# Fitting a nanobody to the bacterial toxin RelE4

The target, RelE4: MLIGAFMQNRPVRWLALALEDLHEIAAYLAEKDSDAGKQIAQCVWNAGQSLASMPSRGRAGRVAGTRELVLVDFPYFIAYRVVKSEVQILRVLHTARRYPQ

The starting nanobody: ELQLVESGGGLVQAGGSLTVSCAASGRSISDFNMGWSRQAPGKERELVAVITRSGSAFYADTVKGRFTISRDNAKNTLYLQMNSLKPEDTAMYYCAAYSFDDDGVEYWGQGTQVTVSG

This is the structural model for those sequences.
């Protein structure tokens, strides 16, 4: 892997609220099926991490200046923004939940 | 303010196990989401694992199933248990604390070296 191409990736920073959103998803799903809940939450986290190299993967978001990555296999989306130095994961929400409120 | 000091690194054979620790002082880690990152020579720093204030843990695909992050708020210490170690796990391992109030402040330790031979 070429260092130069790798050096152009933006690190992904999960804001504290986004990590708490992931915790709530993992806890909710674990009440139904502990193994499936952990796997789904991990898949959501992996999708967020992918934005380091693919920051345009999501659509233009409902909130100006943000983007939304809608997950194909799960009823969640990741709200994020891309800034000069990093990708910031703002929230992880169920697709039926009101947002930005 | 919050200070983080890693320890427990060393040389280990492939297939072996090692625990690295991060001792915090100045503030309680109970106020922070915590994580481990690693940096191998010539590579970008990679986020390896995070653990939330409430205890949910998430892992990079490269370490899932082999590494376990944990926190002991009473001892003000973060841990990374590393099993089934591979030569590609060789890196400097850094402890990090992330502010909950979203001001962007991150606290980092100096790192501890893990070298996997084999």

The site is mostly helical. One target helix presents Ala16, Leu19, Glu20, Leu22 and His23, another presents Ala41, Gln42, Trp45 and Asn46, and a strand carries Arg13. The binder's CDR2 spans both helices, with CDR1 and CDR3 against the first and framework residues against the second.

All structures and binding effects described here are computed, not measured. Numbering is sequential along each chain and follows no antibody scheme. Each variant is made from, and compared with, the best design so far, the incumbent.

## CDR1 and CDR3 along the first helix

The first variant changes the binder's aspartate 102 to phenylalanine, and the model suggests that this leaves affinity far lower. Asp102, in CDR3, has no steady partner on the target, and the variant cannot be placed reliably. A small acid gives way to a hydrophobic ring, but the contacts do not explain the cost.

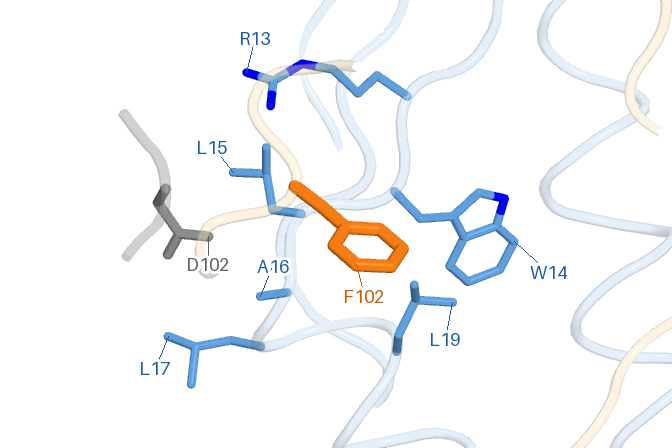
Aspartate 102 to phenylalanine, laid onto the earlier pose near target Arg13, Trp14 and Leu15, with the old side chain gray, the new one orange and target residues blue. In every panel, a dashed line is a polar contact in that particular model; the text counts only contacts that most of the models share.

The thing to know about asparagine 33 to tryptophan, in CDR1, is that it greatly weakens the predicted interaction. Asn33 rests against the target's Leu19, and with tryptophan no convincing complex emerges. The indole is probably too large for the space.

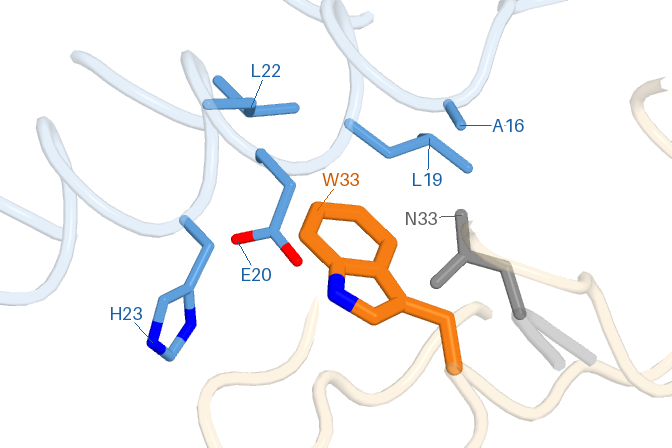
Asparagine 33 to tryptophan, with target Ala16, Leu19, Glu20 and His23.

With asparagine 33 to alanine and glutamate 106 to aspartate together, the binder's hold is expected to loosen sharply. Beforehand, Asn33 meets the target's Leu19, while Glu106 in CDR3 only grazes its Arg13. The variant has no dependable binding mode, and this pair alone cannot tell us which edit is responsible.

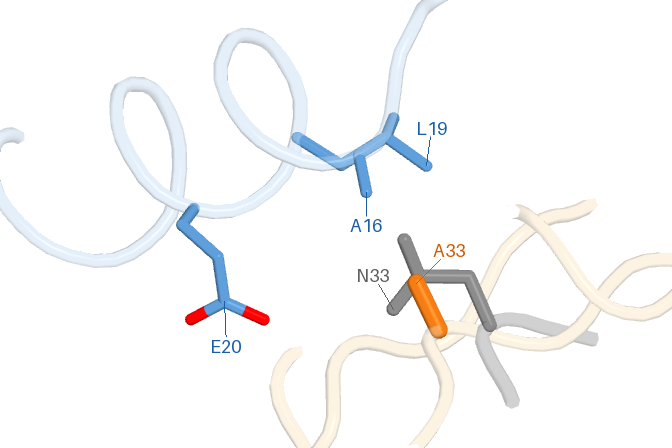
Asparagine 33 to alanine, with target Ala16, Leu19 and Glu20.

## The flanks at target Gln42 and Arg13

The model suggests that tyrosine 59 to glycine, in CDR2, lowers affinity. Tyr59 makes a backbone hydrogen bond to the target's Gln42. Glycine could in principle keep that bond, yet the variant's placement is uncertain, perhaps because a more flexible backbone holds this stretch less firmly.

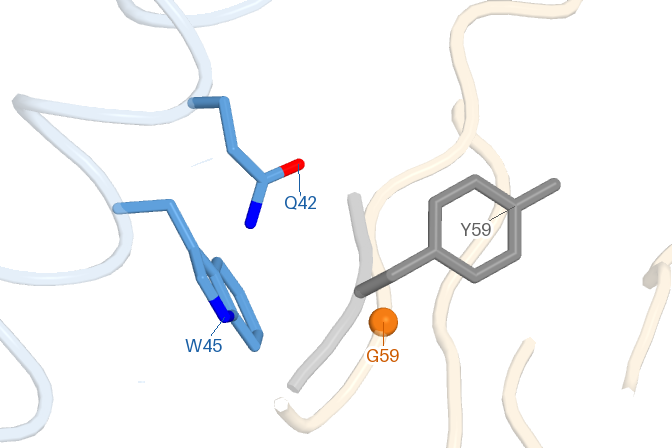
Tyrosine 59 to glycine, with target Gln42 and Trp45.

Taken alone, glutamate 106 to aspartate strengthens the predicted interaction. Where glutamate only brushes the target's Arg13, aspartate forms a salt bridge with it. The charge is unchanged, so the shorter side chain presumably positions the carboxylate better. Although the binder's Phe100 loses its contact with the target's Glu20, this variant becomes the incumbent.

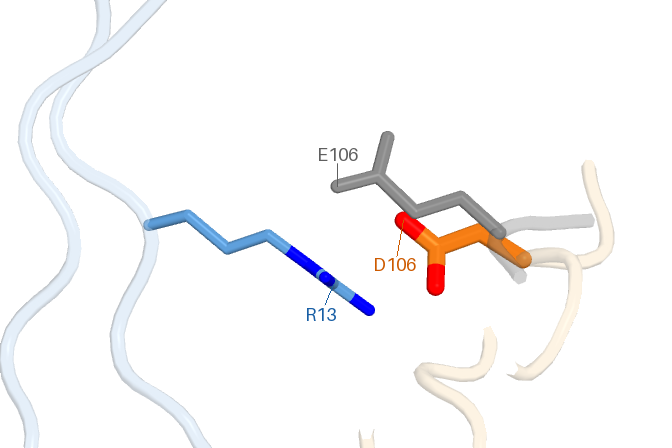
Glutamate 106 to aspartate, with target Arg13.

## CDR2 across the two helices

When threonine 52 to histidine is combined with serine 56 to histidine, the modelled hold loosens. Thr52 lies against the target's Leu19 and His23, and Ser56 hydrogen-bonds to that histidine. The new His52 keeps His23 and trades Leu19 for a hydrogen bond to the target's Glu20, but His56 only skims the target's His23 and Ala26. The binder's Ser54 also loses His23, so the two rings may disrupt a fit that suits small polar residues.

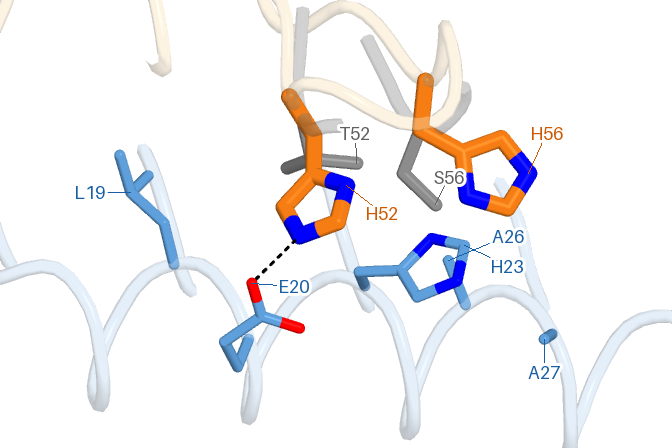
Threonine 52 and serine 56 to histidine, with target Leu19, Glu20, His23 and Ala26.

For phenylalanine 58 to serine, the model suggests far lower affinity. Phe58 sits against the target's Leu22, Ala41 and Trp45, a hydrophobic patch drawn from both helices. The serine variant finds no clear position, plausibly because a small hydroxyl side chain leaves that patch uncovered.

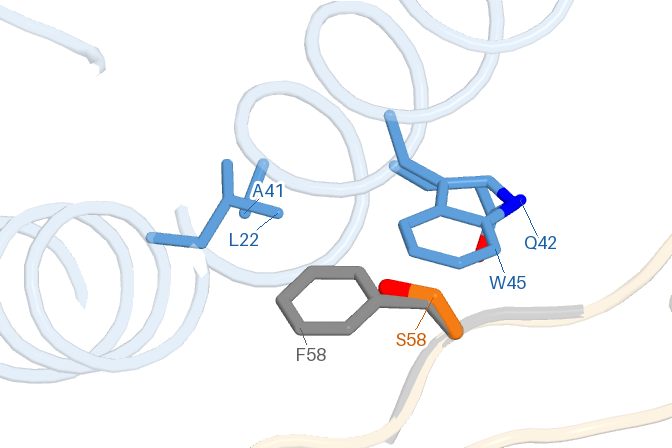
Phenylalanine 58 to serine, laid onto the earlier pose, with target Leu22, Ala41 and Trp45.

The thing to know about phenylalanine 58 to methionine is that it severely weakens the computed interaction. No reliable arrangement replaces the ring's contacts with the target's Leu22, Ala41 and Trp45. Methionine is nonpolar but flexible, which suggests that hydrophobicity alone is insufficient.

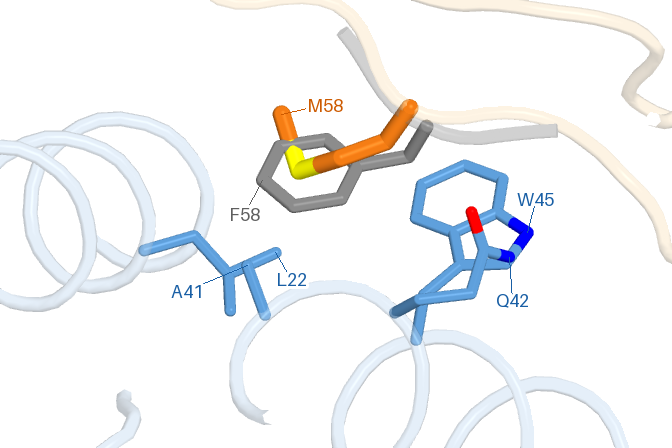
Phenylalanine 58 to methionine, with target Leu22, Ala41 and Trp45.

Pair phenylalanine 58 to glycine with aspartate 102 to proline, and the predicted hold loosens drastically. Glycine removes the ring from the hydrophobic patch. Proline constrains CDR3 where the incumbent's Asp102 now touches the target's Leu15 and makes a backbone hydrogen bond to its Arg13. Either edit could hurt, and the complex is too uncertain to interpret.

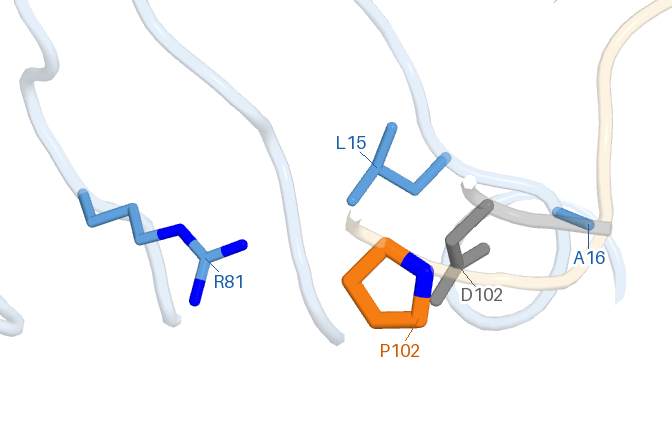
Aspartate 102 to proline, with target Leu15, Ala16 and Arg81.

## Around target Leu19, Glu20 and His23

The model suggests that serine 54 to arginine, in CDR2, raises affinity. Serine simply rests on the target's His23. Arginine keeps that contact and adds salt bridges to the target's Glu20 and Glu24, two acids one helical turn apart. Arg54 joins Asp106 in the incumbent.

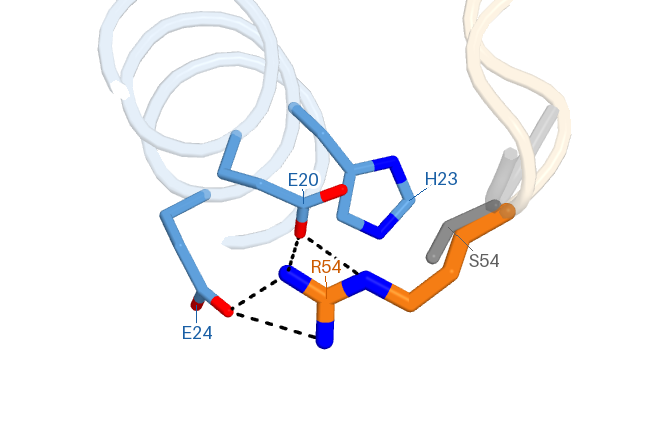
Serine 54 to arginine, with target Glu20, His23 and Glu24.

On its own, asparagine 33 to alanine greatly weakens the predicted interaction. Alanine still touches the target's Leu19, but across the interface the binder's Asp61 loses its hydrogen bond to the target's Asn46. Since tryptophan also fares badly here, asparagine's size and polarity may help seat the whole binder.

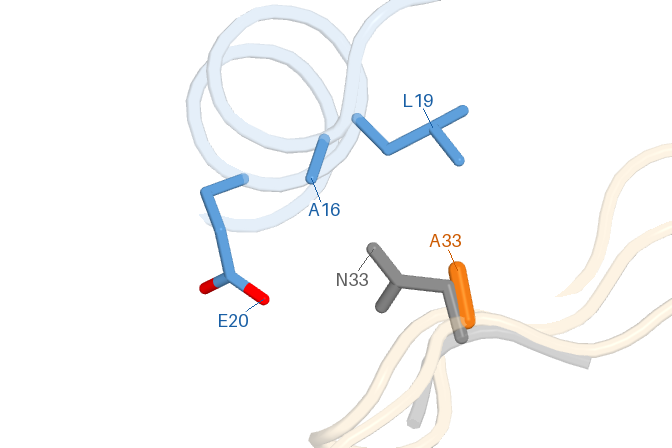
Asparagine 33 to alanine, with target Ala16, Leu19 and Glu20.

With arginine 54 to asparagine, the hold is expected to stay about the same. Asparagine retains the contact with the target's His23 and gives up both salt bridges. Those bridges therefore seem dispensable, and arginine's advantage over serine cannot safely be assigned to charge. The incumbent keeps Arg54.

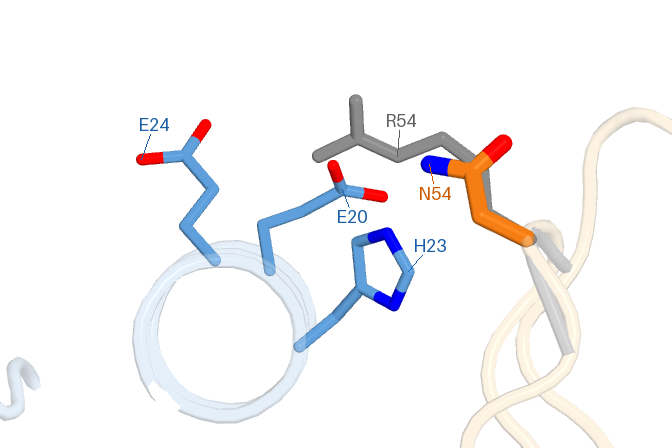
Arginine 54 to asparagine, with target Glu20, His23 and Glu24.

## Between target His23 and Trp45

The model suggests that threonine 52 to tyrosine leaves affinity much lower. In this incumbent Thr52 leans on the target's His23, whereas the tyrosine variant has no trustworthy placement. Crowding by the ring is a reasonable guess, consistent with the earlier histidine pair.

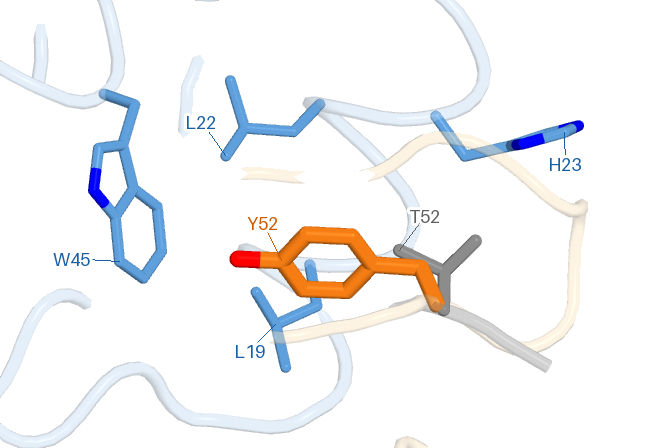
Threonine 52 to tyrosine, laid onto the earlier pose, with target Leu19, His23 and Trp45.

The point about phenylalanine 58 to histidine is that it sharply weakens the modelled interaction. Phenylalanine's fit against the target's Leu22, Ala41 and Trp45 gives way to an ill-defined complex. Histidine is flat and aromatic, but probably too small and polar for this patch.

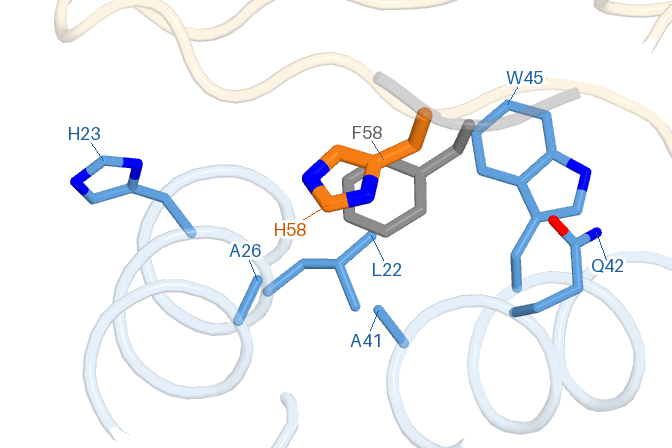
Phenylalanine 58 to histidine, with target Leu22, Ala41 and Trp45.

## CDR3 beside target Leu15, and CDR2 beside the second helix

Change aspartate 102 to tryptophan, and the predicted hold remains roughly where it was. Both side chains lie against the target's Leu15, and Trp102 makes a backbone hydrogen bond to its Arg13 that the present incumbent lacks. Bulk alone thus seems a poor explanation for the earlier phenylalanine result, although that came from a different background. Asp102 stays.

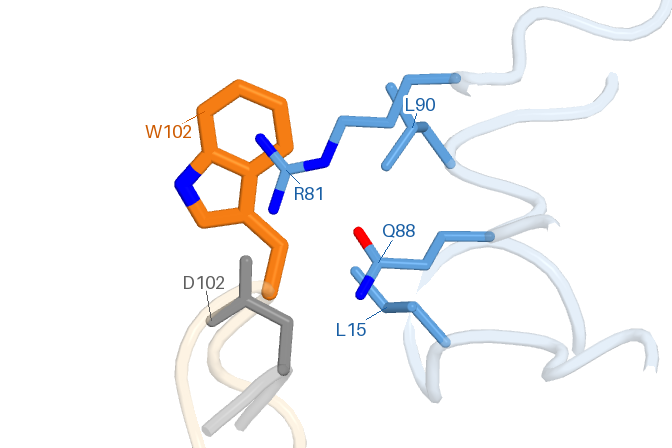
Aspartate 102 to tryptophan, with target Leu15, Arg81, Gln88 and Leu90.

The model suggests that alanine 57 to threonine together with aspartate 103 to proline raises affinity. Residue 57 only grazes the target's Gln42 before and after, and residue 103 goes from no steady contact to brushing its Leu15. The gains appear elsewhere: the binder's Asn33 now hydrogen-bonds to the target's Glu20 and Ala16 backbone, and the binder's Val50 reaches the target's Leu19. Proline may stiffen CDR3, or threonine may adjust CDR2, but neither is tested alone. Both pass into the incumbent.

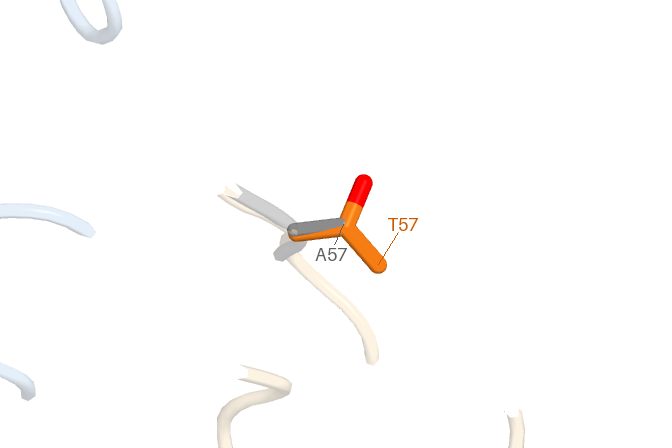
Alanine 57 to threonine, with no target residue close enough to be drawn.

The thing to know about phenylalanine 58 to methionine with glycine 104 to aspartate is that the pair greatly weakens the predicted interaction. Met58 keeps the target's Leu22 and Trp45 but exchanges Ala41 for Gln42, while Asp104 preserves the backbone hydrogen bond to the target's Arg13. The binder's Thr52 regains Leu19, and its Asn33 loses the bond to Glu20. Methionine is suspect given its earlier showing, but the aspartate's share is unknown.

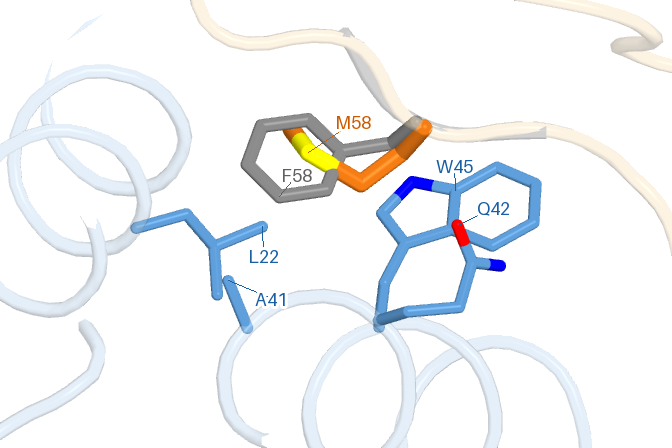
Phenylalanine 58 to methionine, with target Leu22, Ala41, Gln42 and Trp45.

With phenylalanine 58 to leucine, the computed hold loosens. Leucine reaches the same three target residues, and the binder's Thr52 picks up Leu19. However, three binder contacts disappear: Asn33 with the target's Glu20, Tyr98 with its Leu19, and Gly104 with its Arg13. A branched side chain may cover the patch while seating the other loops less well.

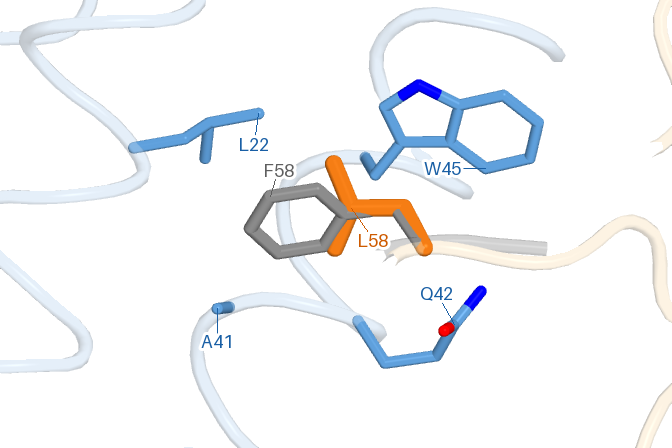
Phenylalanine 58 to leucine, with target Leu22, Ala41 and Trp45.

The model suggests that phenylalanine 58 to glutamine leaves affinity far lower. No credible binding mode remains, probably because a flexible polar amide is a poor substitute for the ring against the target's Leu22, Ala41 and Trp45.

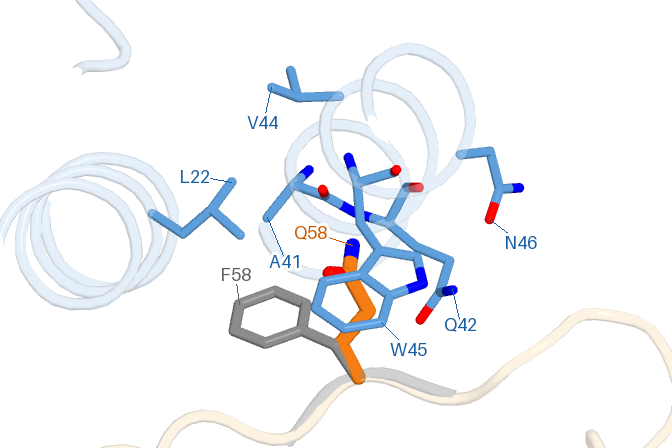
Phenylalanine 58 to glutamine, laid onto the earlier pose, with target Leu22, Ala41 and Trp45.

## The whole interface

The best design overall: ELQLVESGGGLVQAGGSLTVSCAASGRSISDFNMGWSRQAPGKERELVAVITRRGSTFYADTVKGRFTISRDNAKNTLYLQMNSLKPEDTAMYYCAAYSFDDPGVDYWGQGTQVTVSG

It carries serine 54 to arginine, alanine 57 to threonine, aspartate 103 to proline and glutamate 106 to aspartate. It is predicted to bind far better than the starting nanobody, with moderate confidence in the modelled interface.

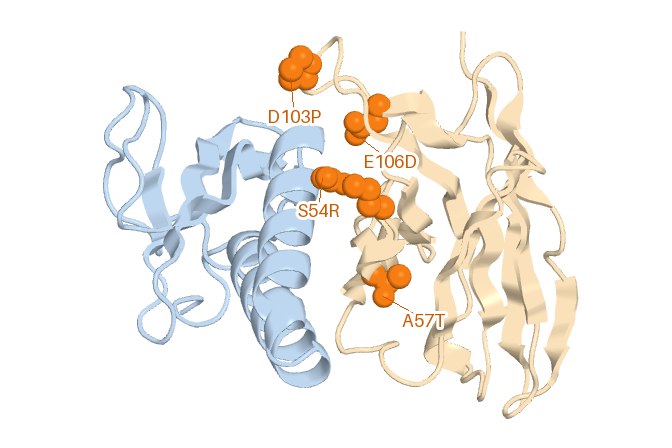
The final complex, with the target pale blue, the binder pale orange and the side chains that differ from the start as orange spheres.

The predictions favor phenylalanine at binder position 58, against the target's Leu22, Ala41 and Trp45, with the binder's Leu47 and Val50 also meeting Trp45. Every replacement tried for Phe58 does worse, leucine least severely. They also favor asparagine at 33, where both alanine and tryptophan are costly, and aspartate over glutamate at 106 to pair with the target's Arg13.

Around the target's His23, the preference is for small polar residues at binder positions 52 and 56, while 54 takes arginine or asparagine about equally well. Thr57 and Pro103 are favored as a pair, and no edit at 102 offers a gain. The changes to avoid, on these predictions, are adding rings at 52 or at 52 and 56 together, putting glycine at 59, and giving up Asn33 or Phe58.